# Reviewing a minibinder against an Ichthyocystis acetyltransferase

A tryptophan, able both to pack with its broad ring and to donate a hydrogen bond, marked the chosen site on the [ribosomal protein bS18]-alanine N-acetyltransferase of Ichthyocystis. Every structure and binding effect described here was predicted by computation rather than measured.

Target sequence: MLRFIRREDLPRLVEIDQVCHPHPCTLTQFEDLLRSGVWGVLIDLDGEILGYTLASVNVDYMDVLNIAVSPTARRSGLGILLLLALLTQAKACGCYKVMLEVRISNTNAFSLYRWAGFELVGRRYRYYYNITPSGPRNYEDALVMKCLLGEDLDL

Starting binder, 63 residues: MSRRERIKREIKEGYRKYFKEYREVREEYEKENPDENYEEYKRKYEELFLDFVNFVARVLREG

The binder's first helix ran from that tryptophan, Trp115, along the target's acidic, leucine-bearing tail (Glu151 to Leu155). Its second helix covered the strand residues Leu2, Phe4 and Trp39, and both lay against the target helix spanning Ile80 to Cys93. Each round made two substitutions in the incumbent, the best design so far.

## Round 1: R4E and V25L

R4E and V25L, both in the first helix, gave a design superior by the score to the start, and it became the incumbent. Binder Arg4 had made no stable contact, whereas glutamate lay against target Trp115 and hydrogen-bonded to it, as suits a carboxylate near an indole NH. Position 25 stayed off the target. The new bond was the likelier source of the gain, though the pairing left that unproven.

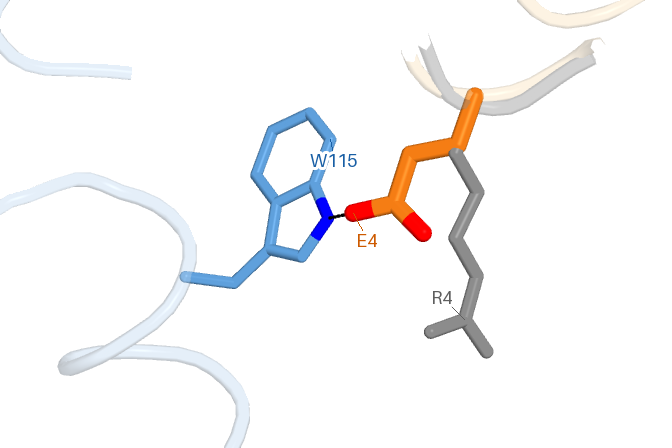
R4E beside target Trp115, with the old side chain gray, the new one orange and target residues blue, as in all the close-ups. Here and below, any dashes link polar atoms that lie close in one sampled model; the text goes by what most predictions agree on, which may be fewer bonds.

## Round 2: F19M and E46D

With F19M in the first helix and E46D in the second, the design was superior by the score, and both were kept. Binder Phe19 had touched target Thr88, Lys91 and Ala92, while the slimmer methionine retained only Lys91. Binder Asp46 met target Phe4 as glutamate had, and binder Leu50 slipped off target Leu2. These thinner contacts did not explain the improvement.

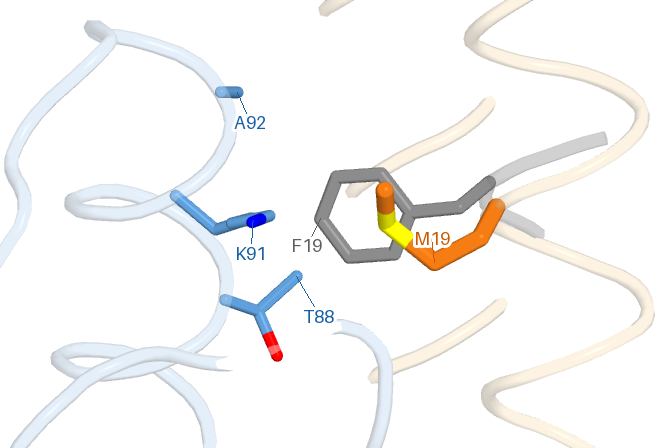
F19M with target Thr88, Lys91 and Ala92.

## Round 3: E4H and F49Y

The score judged E4H with F49Y inferior, so the incumbent stood. Binder His4 still rested on target Trp115 but lacked the hydrogen bond. In the second helix, Tyr49 kept phenylalanine's contacts with target Phe4, Trp39, Ala85, Thr88 and Gln89, and added a hydrogen bond to the Ala85 backbone. Either the lost bond or the cost of burying a hydroxyl may have outweighed that addition.

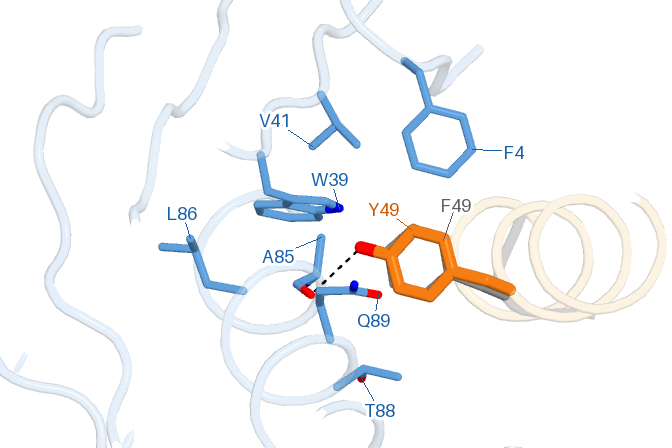
F49Y among target Phe4, Trp39, Ala85, Thr88 and Gln89.

## Round 4: R16Y and R23K

R16Y and R23K, in the first helix, proved inferior by the score and were dropped. Binder Arg16 had formed a salt bridge with target Asp152, which the uncharged tyrosine hardly reached. Position 23 only grazed target Glu151 with either side chain. Packing also loosened at binder Glu4, Tyr15 and Met19, suggesting that the salt bridge had helped seat the helix.

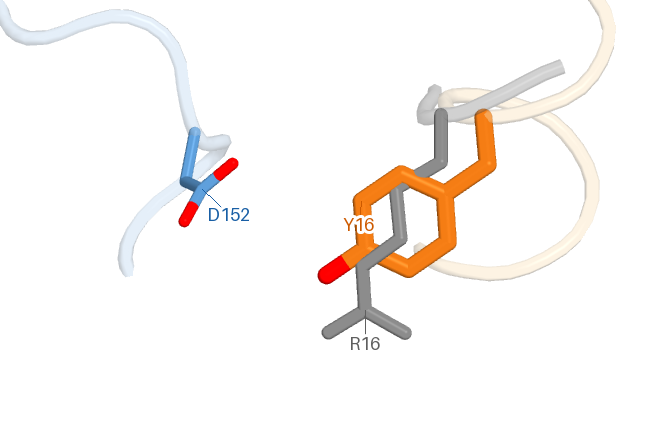
R16Y next to target Asp152.

## Round 5: K8L and K12E

Replacing two first-helix lysines through K8L and K12E made the design far inferior by the score, and it was discarded. Binder Lys8 had lain across target Trp115 and Leu155, and Lys12 against Leu155. The variant could not be placed reliably, so its contacts were unknown. Losing two positive charges and adding a negative one near the target's acidic tail plausibly hurt.

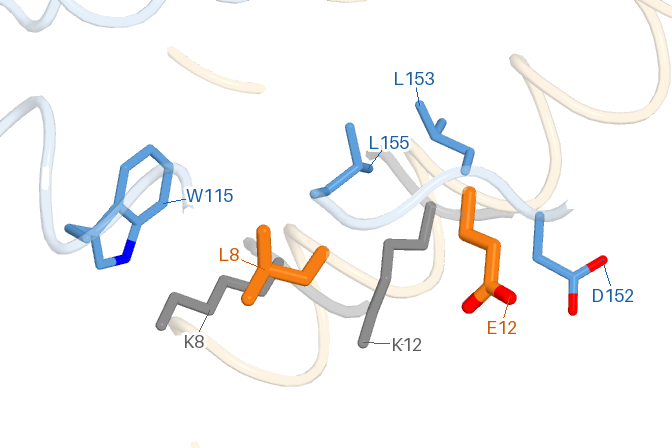
K8L and K12E with target Trp115, Asp152, Leu153 and Leu155.

## Round 6: E4R and Y45F

E4R and Y45F came out inferior by the score, leaving the incumbent in place. The restored binder Arg4 touched target Trp115 without hydrogen-bonding to it. In the second helix, Tyr45 had bonded to target Gln89 and rested on Gln89 and Ala92, whereas phenylalanine held no lasting contact. The hydroxyl may have tethered the ring, but either missing bond could have caused the decline.

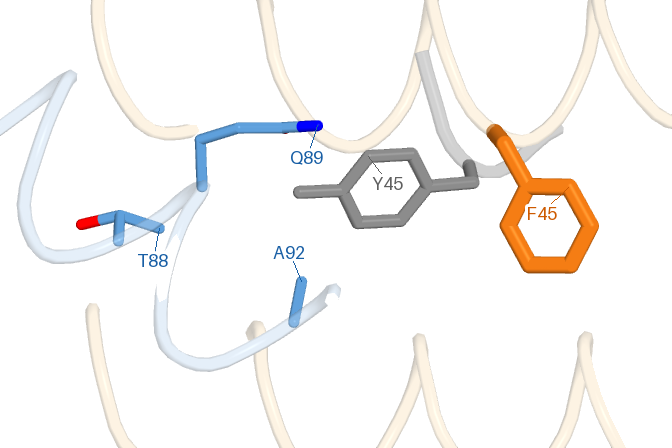
Y45F near target Thr88, Gln89 and Ala92.

## Round 7: E4Q and A57G

By the score, E4Q with A57G was about level with the incumbent, which was retained. Binder Gln4 preserved the hydrogen bond to target Trp115 but not the packing, suggesting that an accepting oxygen mattered more than charge. In the second helix, Gly57 nearly lost alanine's contact with target Leu81, while binder Leu50 regained target Leu2.

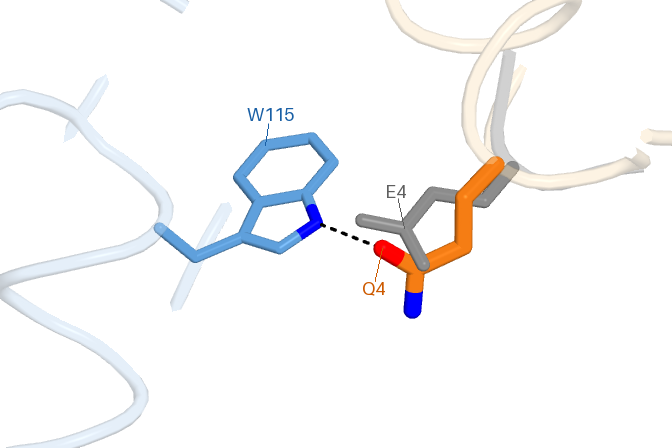
E4Q beside target Trp115.

## Round 8: K8V and Y18V

Two first-helix valines, K8V and Y18V, were far inferior by the score and were not kept. Binder Val8 held target Leu155 but no longer reached Trp115, and Val18 lost tyrosine's contact with target Thr88. Binder Tyr22 also lost its hydrogen bond to the target Ala92 backbone. Valine is short and poorly suited to helices, so both reach and helix stability may have suffered.

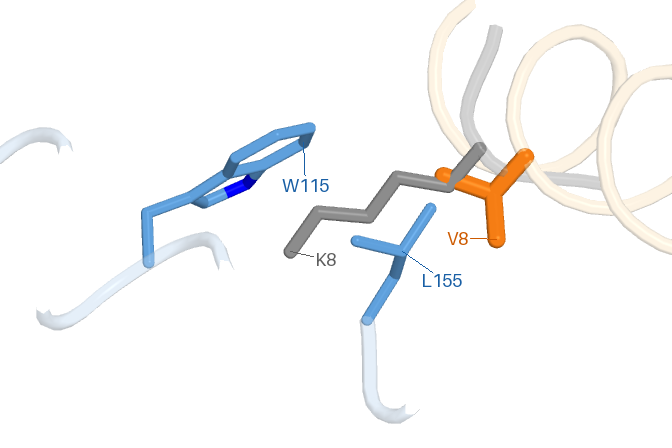
K8V with target Trp115 and Leu155.

## Round 9: N54E and E62D

N54E and E62D left the score essentially unchanged and were not adopted. In the second helix, binder Asn54 had touched target Met1 and Leu2 and hydrogen-bonded to the Leu2 backbone. Glutamate did none of this, and position 62 remained clear of the target. New packing of binder Leu50 on target Leu2 and binder Val53 on target Leu81 perhaps compensated.

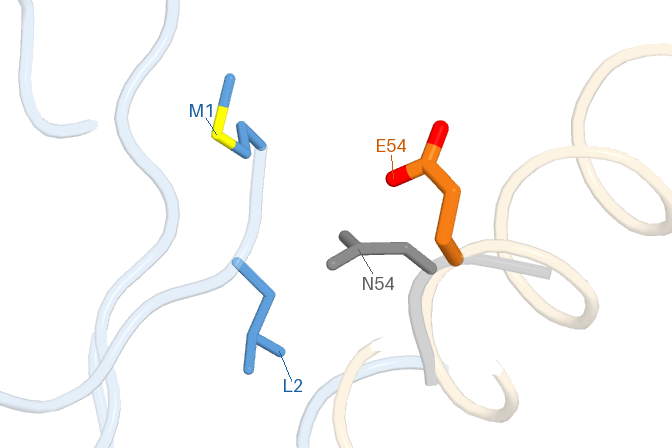
N54E near target Met1 and Leu2.

## Round 10: F49Q and L60M

A far inferior score followed F49Q and L60M, both in the second helix, and the incumbent stayed. Binder Phe49 had filled the space between the target's Phe4 and Trp39 and its helix around Ala85, while binder Leu60 had covered target Ile80 and Leu81. No dependable binding arrangement emerged. Since methionine remains hydrophobic, exchanging the ring for a polar amide seemed the more damaging change.

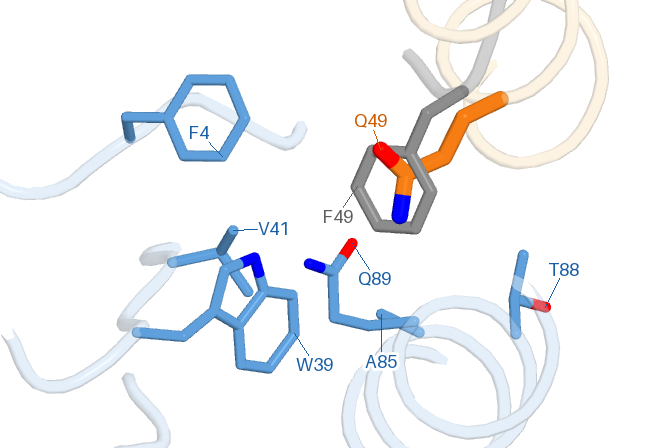
F49Q among target Phe4, Trp39, Ala85, Thr88 and Gln89.

## Round 11: Y22F and N54D

The combination of Y22F and N54D was far inferior by the score and was set aside. In the first helix, binder Phe22 gave up tyrosine's hydrogen bond to the target Ala92 backbone but packed against Ala92 and Thr88. Binder Asp54 lost asparagine's hold on target Met1 and Leu2. Glutamate had shed those same contacts with little effect, so their loss alone did not readily explain the drop.

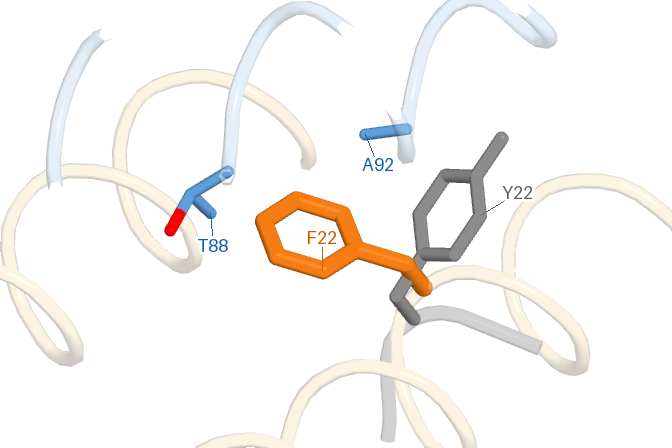
Y22F with target Thr88 and Ala92.

## Round 12: K8N and F49E

K8N with F49E yielded a design far inferior by the score, and neither was carried forward. Its position on the target was too uncertain to assign contacts. Asparagine lacks the long chain that binder Lys8 had stretched over target Trp115 and Leu155. Glutamate would put a charge where binder Phe49 had met the rings of target Phe4 and Trp39, probably at a steep cost in shedding water.

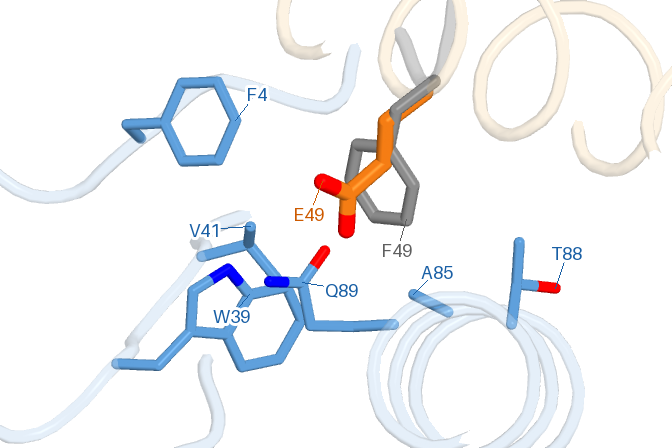
F49E, laid onto the earlier design's pose, with target Phe4, Trp39, Ala85, Thr88 and Gln89.

## Round 13: E4V and L60A

E4V and L60A, near opposite ends of the binder, were far inferior by the score and were rejected. Binder Val4 lost all of glutamate's contact with target Trp115, and Ala60 fell short of target Ile80 and Leu81. Binder Lys8, Ile11 and Tyr15 each shed a contact too. Shortening both outer anchors apparently loosened the interface between them.

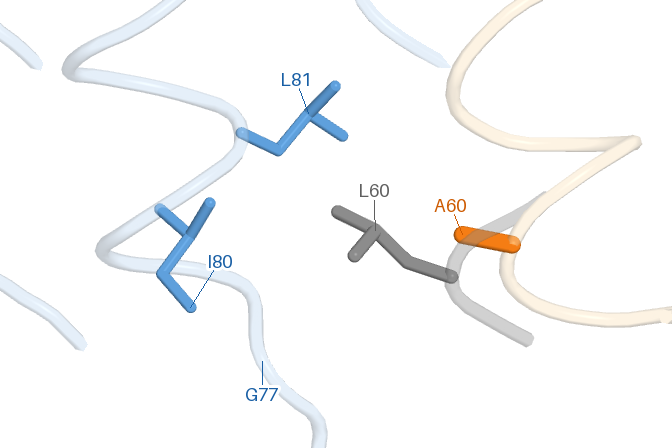
L60A near target Gly77, Ile80 and Leu81.

## Round 14: Y15Q and F52R

The score rated Y15Q with F52R far inferior, so the incumbent held. Binder Tyr15, in the first helix, had spanned target Thr88, Asp152 and Leu153, and Phe52, in the second, had also leaned on Thr88. The variant found no trustworthy placement. Trading both rings for polar chains may have disrupted the packing around that threonine, or the binder's own core.

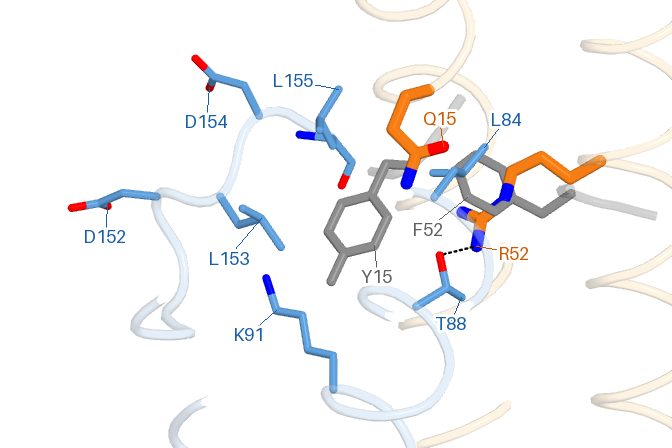
Y15Q and F52R with target Leu84, Thr88, Lys91, Asp152 and Leu153.

## Round 15: K12V and Y15I

K12V and Y15I likewise proved far inferior by the score and were abandoned. Binder Lys12 and Tyr15 had together covered target Asp152, Leu153 and Leu155 in the tail, but no reliable model showed what replaced those contacts. Two beta-branched residues a turn apart could have strained the first helix, and neither offered a polar group to the tail.

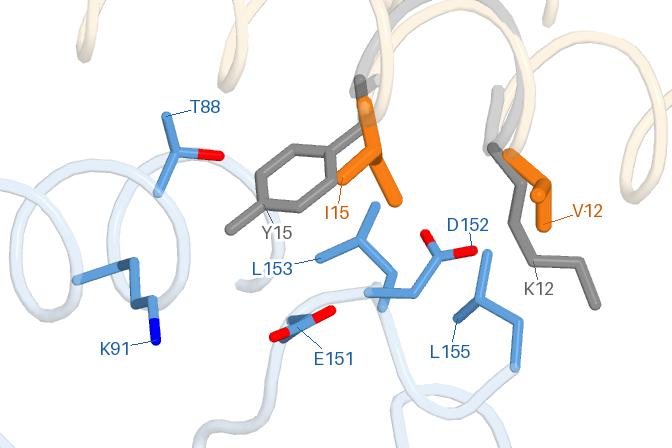
K12V and Y15I, laid onto the earlier design's pose, with target Thr88, Lys91, Asp152, Leu153 and Leu155.

## Round 16: Y22F and V53M

Y22F, now paired with V53M, was superior by the score, and this design became the incumbent. In the second helix, binder Val53 had touched target Leu2 and Ala85. The longer, flexible methionine kept both and reached Leu81 and Leu84, plausibly filling spare hydrophobic space. Binder Phe22 stayed on target Ala92 without the hydrogen bond. That bond was therefore dispensable here, which cast suspicion on Asp54, or the particular pairing, in round 11.

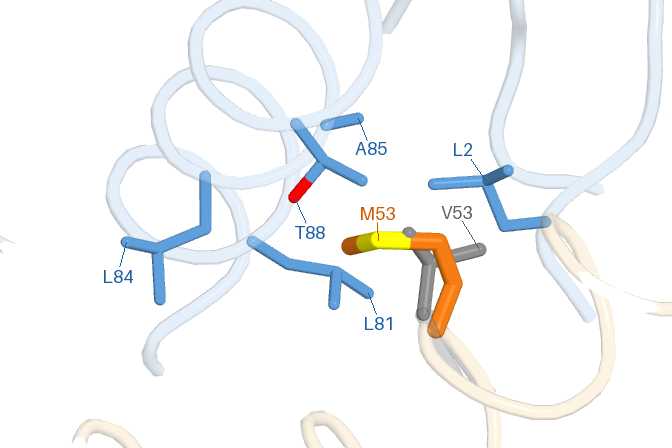
V53M among target Leu2, Leu81, Leu84, Ala85 and Thr88.

## Round 17: Y15D and Y18F

Y15D and Y18F roughly matched the new incumbent by the score and did not replace it. Binder Tyr15 had been resting on target Lys91, Asp152 and Leu153. Aspartate kept Leu153, bonded to its backbone and formed a salt bridge with Lys91, but sat near the like charge of Asp152. Binder Phe18 touched target Thr88, which Tyr18 had left. These gains may have offset the repulsion and the lost ring at position 15.

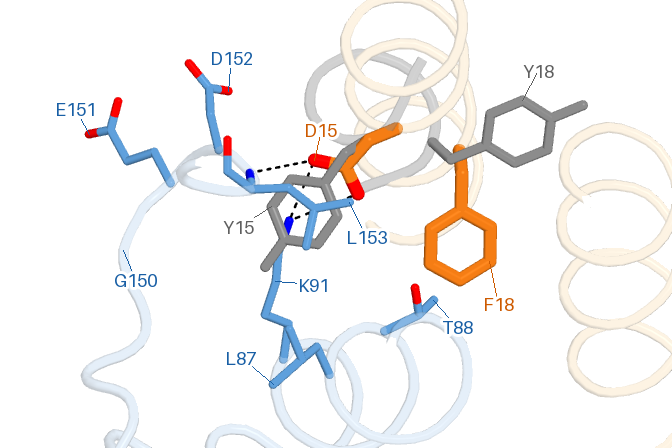
Y15D and Y18F with target Thr88, Lys91, Asp152 and Leu153.

## What the target wants

The best design came from round 16 and carried R4E, F19M, Y22F, V25L, E46D and V53M. It was far superior to the start by the score, with a confidently predicted interface.

Final binder: MSREERIKREIKEGYRKYMKEFRELREEYEKENPDENYEEYKRKYDELFLDFMNFVARVLREG

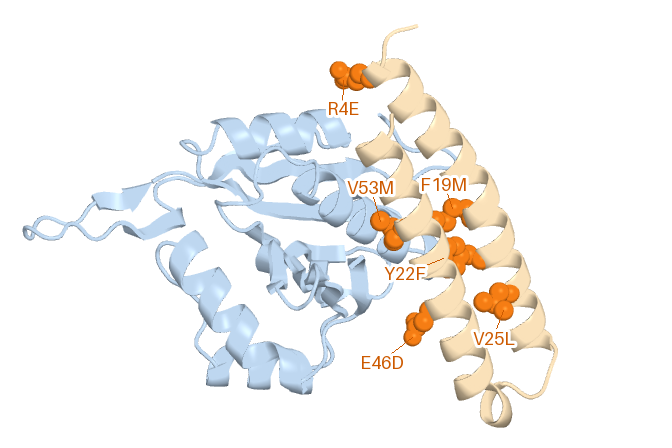
The final complex, with the target pale blue, the binder pale orange and side chains that differ from the start as orange spheres.

The predictions favored a hydrophobic second helix: phenylalanine at binder position 49 against target Phe4 and Trp39, methionine at 53 reaching target Leu2, Leu81, Leu84 and Ala85, and leucine at 60 over target Ile80 and Leu81. Binder Met19, Phe22 and Phe52 covered the target helix from Thr88 to Ala92, and binder Tyr45 bonded to target Gln89.

Along the first helix, they favored glutamate or glutamine at position 4 for target Trp115, long lysines at 8 and 12 over target Leu155, and arginines at 16 and 23, which in the final model paired with target Asp152 and Glu151. Position 15 accommodated tyrosine or, alongside Phe18, aspartate.

The predictions disfavored polar groups at binder position 49, shorter side chains at 8, and valine or isoleucine in place of the first-helix contacts tested. Because substitutions always came in pairs, these preferences remained inferences about predicted binding.